Editing a helical minibinder against a bacterial PqqD family protein

The starting design is a 78-residue minibinder with four helices, set against a bacterial PqqD family protein. The structures and binding outcomes here are all computed, and none has been measured.

Target sequence: MATLDQFPQRDGLYRIMPDAVAVHDRYQDRVRMLDRVASEIWLRADGETSLRDIARDIAVLGNVPIDVMYQTASILAVLMNSEGILYSSNTPETLPYHLQIPQEDQDLDRMLASMVAAGWLNQ

Starting binder sequence: MKAEEVRKIFLGIKDPKLRKKYKKFKEKSGEEELEKIIEKLEKRIKNNEFKSRSFESLAYYIIVQLKDILFLEELLKK

A model of the two together, with the target as the first chain:
Amino acid sequence: MATLDQFPQRDGLYRIMPDAVAVHDRYQDRVRMLDRVASEIWLRADGETSLRDIARDIAVLGNVPIDVMYQTASILAVLMNSEGILYSSNTPETLPYHLQIPQEDQDLDRMLASMVAAGWLNQ
Amino acid sequence: MKAEEVRKIFLGIKDPKLRKKYKKFKEKSGEEELEKIIEKLEKRIKNNEFKSRSFESLAYYIIVQLKDILFLEELLKK
């Protein structure tokens, strides 16, 4: 499924909680609470960082053997993809505004401006 | 957790400061303009016009927030 050379992309509004990242699953319209490792992947899934580099960063942070983290990250990317909150691309790309920062730091004017700038809305 | 409660958490609708901000946004923009934006984005989603899943997601969340702004008093009734 996802390979280490693909670029994971967040696809859901999220909030950083004290012990987890909470993600809105817009397809089932519910909140999913990510565990610590899944949260670390989520927070690095900016569409511009390969899963390999994500796993490497987490392995260093957690002092975990890199081969173990490659396996773990691959499994979690598949799981989050099956939940509709993480997608992978073969090419890097910048995510829209609402997926770049936690929901609590966002504002509607910036969301609308992002749509206008992308050509999906007129001013 | 129910969908309505999830939306309230992510939109912060119960925050008094956000209520005031939404009310001001509605007054500044006008209901007709917000309805036009909602209609346009819903049509684009229905017709699969977005080229990326991420921008379709952005449109979805804009629609959700604008609807909450338009029906703010119903959402807050006591």

Binder helix 1 lays V6 and F10 on the target's strands, around target R15, H24 and V31. Helix 2 touches target L108 through F25, while helix 3 and the following loop cover target W120 and L121. Helix 4 spans the site, with Y61 near target H24 and R26, and L58 and I62 on target M111 and M115. This design is the current lead until a variant beats it. Edits always name binder residues.

Following I37->L + A59->Q + Y61->W + L66->I, the complex is predicted to be far less stable than the starting one. No reliable pose emerges, so the new contacts are unknown. Beforehand, I37 rests on target L121, Y61 hydrogen-bonds to target H24, and A59 and L66 graze target M115 and L108. Larger side chains at 59 and 61 may crowd helix 4, but the four edits cannot be separated.

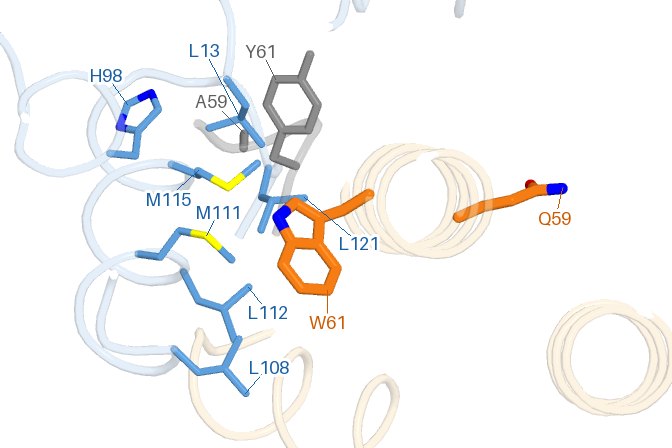
Y61->W and A59->Q near target L13, H98 and M115, with old side chains in gray, new ones in orange and target residues in blue. Dashes in these pictures mark polar contacts in a single prediction; the description keeps to bonds found in a majority of the models.

The predicted consequence of M1->N + A3->S + L11->A + Y60->W is stronger binding. W60 lies against target R26 as the tyrosine did, and its broader ring may suit arginine's flat, charged group. S3 brushes target D29, A11 gives up a faint contact with target Q103, and position 1 stays clear of the interface. Binder I9 also gains a backbone hydrogen bond to target R15. No edit can be credited alone, and all four enter the current lead.

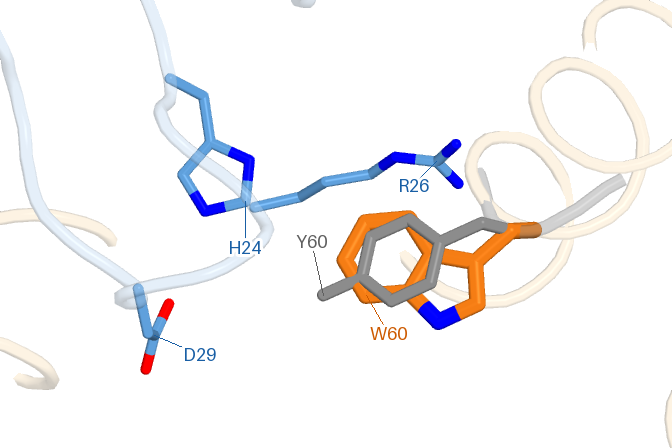
Y60->W with target H24, R26 and D29.

If I45->E + F50->E + K51->E is made, binding is likely to be much poorer, and the binder cannot be placed with confidence. In the current lead, I45 and F50 both lie against target W120, while K51 skims target A118. Replacing a hydrophobic cover with clustered negative charges is a plausible cause, since carboxylates are costly to take out of water.

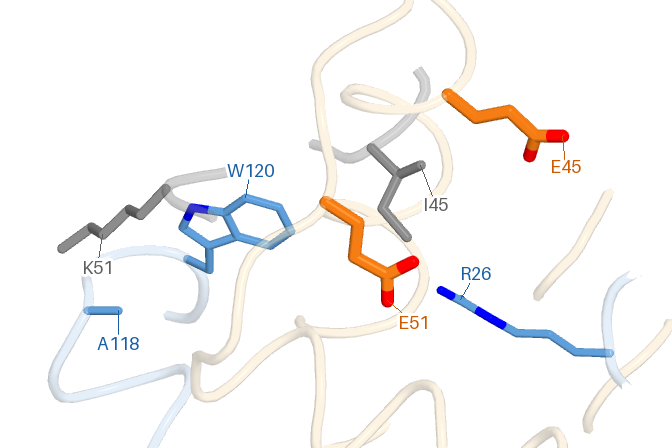
I45->E and K51->E, laid onto the earlier design's pose, with target R26, A118 and W120.

With I37->E + S54->Y + Q65->K, the binder is expected to bind far more weakly than the current lead, again without a dependable pose. I37 had been touching target L112 and L121, a greasy setting ill suited to glutamate. S54 sat against target P96, where tyrosine needs much more room, and Q65 hydrogen-bonded to target Q106. Any of these changes could contribute.

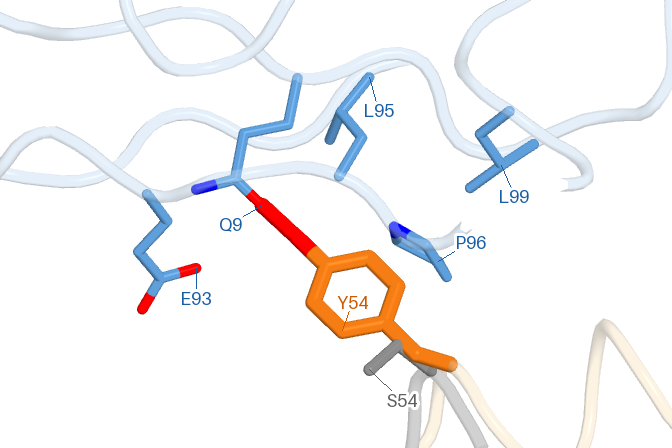
S54->Y with target Q9, E93, L95 and P96.

Against the current lead, F10->R + D15->L is predicted to be much weaker. F10 fills a pocket lined by target L13, Y14, R15, A22, V23, H24, V31 and Q103. The arginine keeps side-chain packing only with target H24 and V31, suggesting that a flexible, charged chain fits there poorly. Binder L15 touches target R15 and M17 but cannot make the aspartate's salt bridge to that arginine.

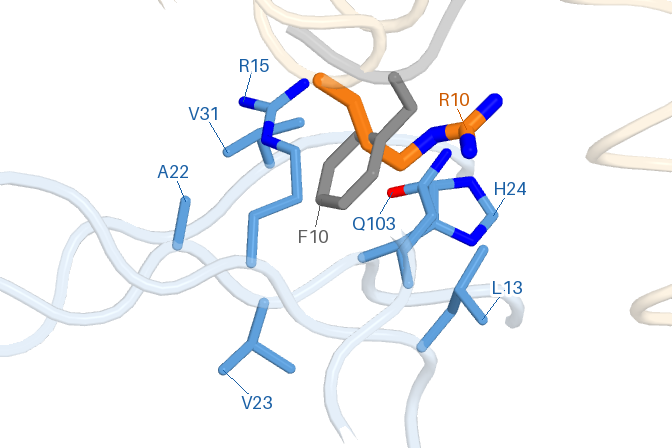
F10->R with target L13, R15, H24, V31 and Q103.

K2->W + F25->N + R53->Y appears strongly detrimental to predicted binding. W2 removes a positive charge near target R30 but makes only glancing contacts. N25 gives up the phenylalanine's packing on target L108. Y53 exchanges a salt bridge with target D11 for hydrogen bonds and packing with target R26 and Y27. The new contacts presumably fail to repay the lost hydrophobic contact and charge pair.

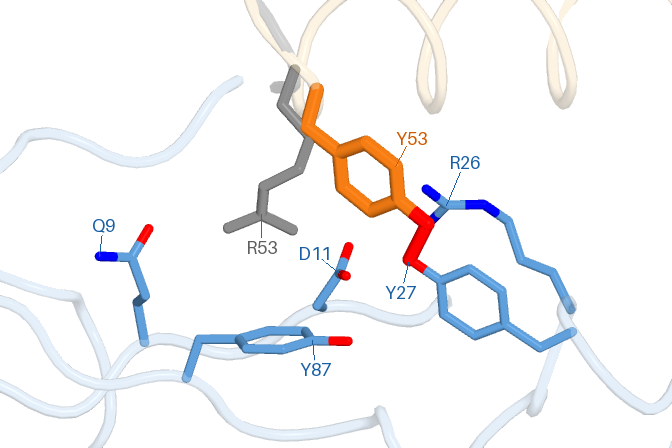
R53->Y with target D11, R26, Y27 and Y87.

Following F10->Y + K28->N + L58->V, the modelled complex is much less stable. Tyrosine adds only a hydroxyl, yet Y10 loses contact with target L13, Y14, H24 and Q103, as though the pocket cannot seat it the same way. N28 drops the salt bridge to target D109, and the shorter V58 no longer reaches target M111. Three separate parts of the interface thin out together.

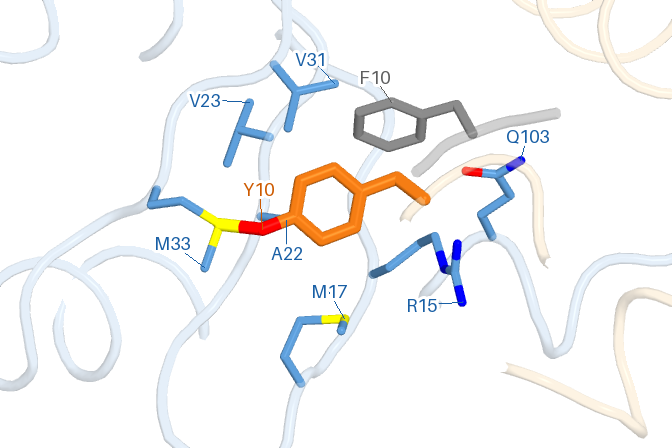
F10->Y with target R15, A22, V31 and Q103.

The computed consequence of F10->I + S57->N is weakened binding. I10 touches only target H24 and V31, leaving much of the pocket uncovered. N57 keeps the serine's hydrogen bond to target H98 and adds one to target D11. That makes the missing aromatic ring the likelier cause, although neither edit is tested alone.

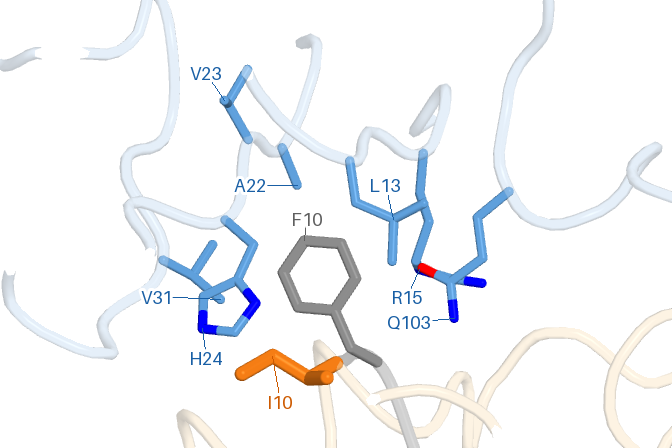
F10->I with target L13, R15, H24 and V31.

If D15->N + R44->P is made, binding is likely to be better. N15 stays against target R15 without the salt bridge. P44 stays against target W120 but loses the arginine's hydrogen bonds to the backbone of target G119 and W120. Elsewhere, binder F50 regains target M115 and R53 hydrogen-bonds to target Q9, while several other contacts with target W120 disappear. The contacts do not readily explain the gain. Both edits join the current lead.

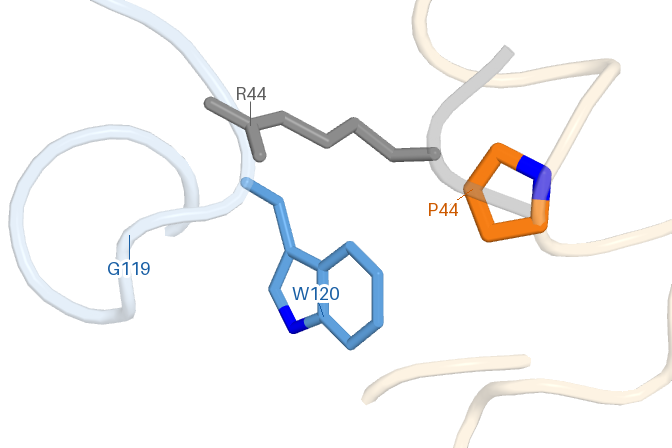
R44->P with target G119 and W120.

The variant V6->A + F10->Y + L18->F is predicted to bind far more weakly than the current lead. A6 keeps target V31 but loses the valine's reach to target H24, D29 and R30. Y10 sits differently this time, missing target R15, A22 and V23. F18 adds contact with target E104, which apparently cannot offset the looser seating of helix 1.

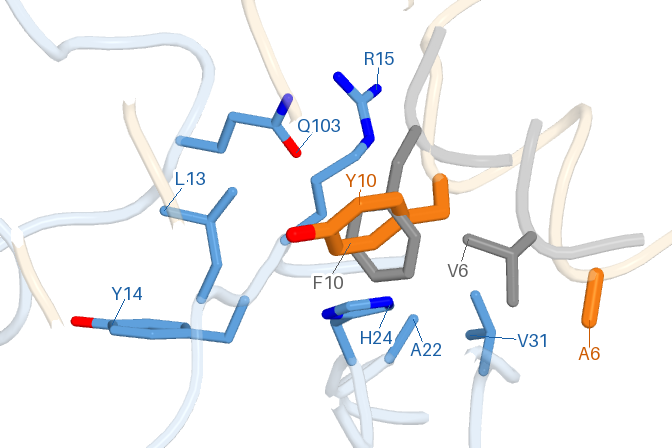
F10->Y and V6->A with target L13, Y14, H24 and V31.

Compared with the current lead, L41->Q + E49->D + A59->D is computed to be much weaker, with no trustworthy pose. Before the edits, L41 lies against target M115 and L121, A59 grazes target M115, and E49 touches target W120. An amide and a new carboxylate beside that methionine probably suit the nonpolar surface badly, and aspartate at 49 also has less reach.

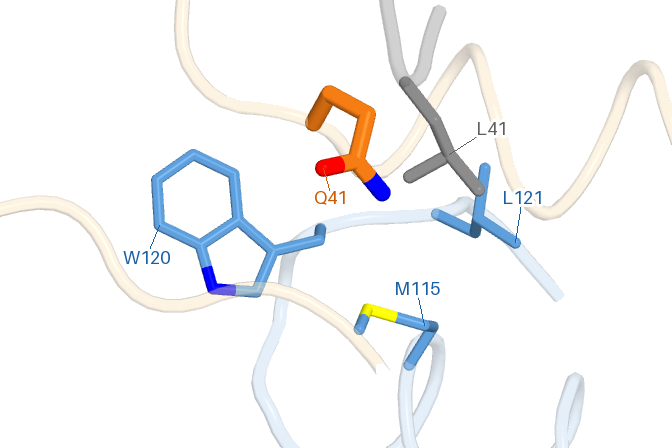
L41->Q, laid onto the earlier design's pose, with target M115, W120 and L121.

E49->N + E56->K appears very harmful to predicted binding. N49 still touches target W120, and K56 loses what was only a slight contact with target R26. Putting a positive charge near that arginine may be unfavorable, and binder F50 also slips off target M115. Still, these modest contact changes do not account well for so large a drop.

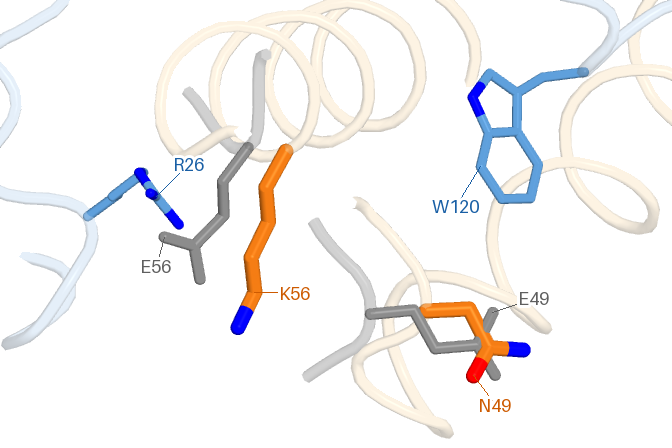
E49->N and E56->K with target R26 and W120.

Following V6->R + W60->K + I69->P, the complex is expected to be less stable. R6 leaves the valine's site around target V31 for a salt bridge with target D19, which suggests a shifted pose. K60 replaces ring packing on target R26 with a like charge beside it, a probable penalty. P69 makes a backbone hydrogen bond to target Q103, whereas the isoleucine only skimmed target L108.

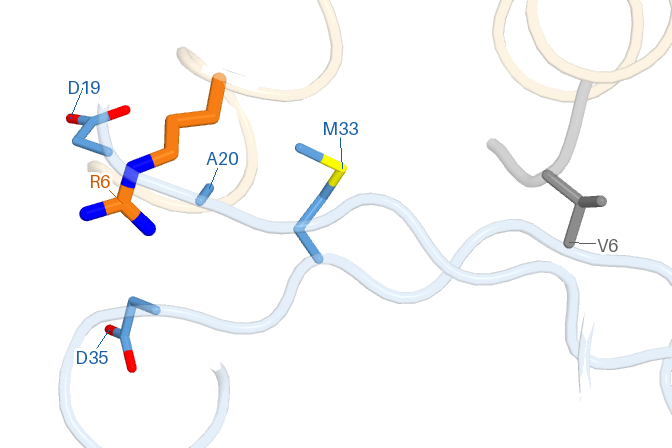
V6->R, with the old binder laid onto the new pose, near target D19, A20, M33 and D35.

The modelled consequence of F10->I + S57->N + L58->Y is greatly weakened binding. I10 now has no lasting target contact, and N57 bonds to target R26 instead of target D11 and H98. Y58 keeps the leucine's partners and adds target S114. The first two edits caused a smaller loss on the previous lead, so the bulky tyrosine may be displacing the binder, though the backgrounds differ.

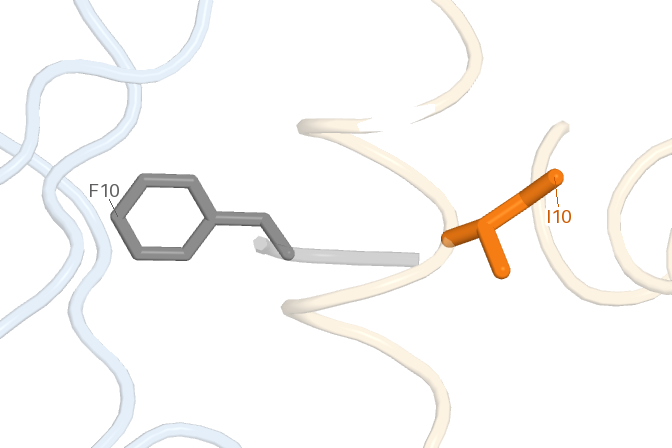
F10->I, with the old binder laid onto the new pose and no target residue close enough to draw.

If K40->I + P44->K + W60->Y + Y61->N is made, binding is likely to be comparable, and the current lead stays. I40, K44 and Y60 keep their predecessors' partners, target L121, W120 and R26 respectively. N61 gives up the tyrosine's hydrogen bonds to target H24, but bonds to target Q106 and touches target L13 and M111. Binder E56 also gains a salt bridge with target R26. Gains and losses may cancel, and tyrosine at 61 seems replaceable in this combination.

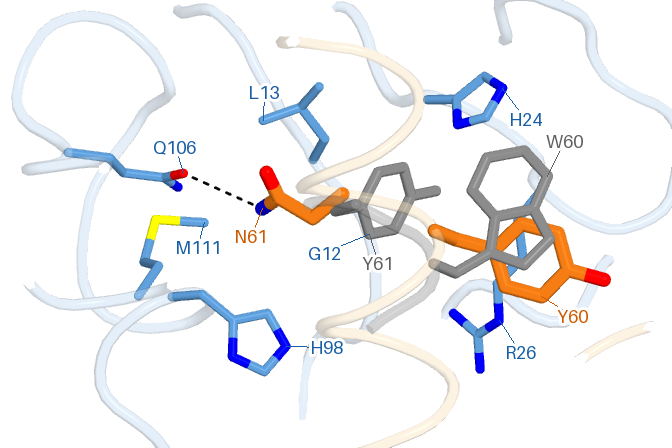
Y61->N and W60->Y with target L13, H24, R26, Q106 and M111.

With L18->F + R53->K, the binder is predicted to bind more weakly than the current lead. K53 still touches target Y87 but loses both the salt bridge to target D11 and the hydrogen bond to target Q9. Arginine's longer, forked side chain probably bridges them in a way lysine cannot. F18 again reaches target E104, but binder K17 loses its salt bridge to target D105, so either edit may matter.

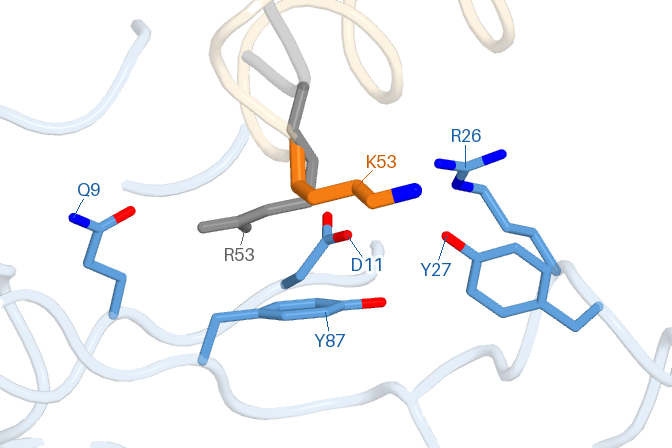
R53->K with target Q9, D11 and Y87.

Against the current lead, K2->V + K14->D + S54->H is predicted to be stronger. V2 keeps contact with target R30 without the like charge. D14 forms a salt bridge with target R15, where the lysine had no regular partner. H54 stays on target P96 and adds hydrogen bonds to target Q9 and E93. Binder E56 also pairs with target R26. Each edit looks chemically helpful, though their shares are unknown, and all three are kept.

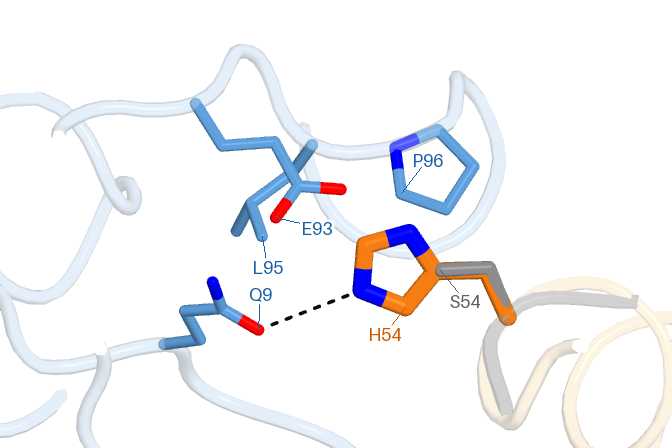
S54->H with target Q9, E93, L95 and P96.

That variant is the best overall, with a confidently modelled interface and much better predicted binding than the start. It carries M1->N + K2->V + A3->S + L11->A + K14->D + D15->N + R44->P + S54->H + Y60->W.

Final binder sequence: NVSEEVRKIFAGIDNPKLRKKYKKFKEKSGEEELEKIIEKLEKPIKNNEFKSRHFESLAWYIIVQLKDILFLEELLKK

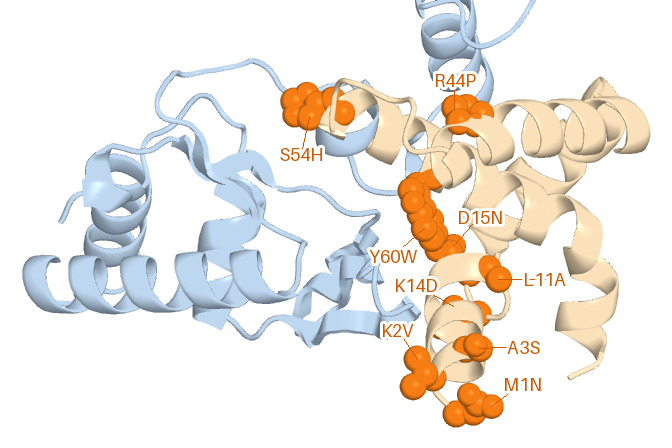
The whole final complex, with the target in pale blue, the binder in pale orange and side chains that differ from the start as orange spheres.

Since every trial combines edits, the preferences at single positions are inferences. The predictions favor phenylalanine at binder position 10, in the pocket around target L13, A22 and V31, with valine at 6 beside it. Every variant with arginine, tyrosine or isoleucine at 10 fares worse. They also favor hydrophobic cover along target L108 to L121, supplied by binder F25, I37, L41, F50, L58 and I62. Leucine seems the best size tried at 58, and a small alanine the safest choice at 59.

Around those patches, the predictions favor matched polar partners: binder D14 for target R15, R53 for target D11 and Q9, H54 for target Q9 and E93, and K28 for target D109. Target R26 is best met by an aromatic ring at 60 and an acid at 56. Positions 40, 44 and 61 show some latitude. The things to avoid are acids and amides in the hydrophobic cover, any replacement for the ring at 10 among those tried, and lysines facing target R26 or R30.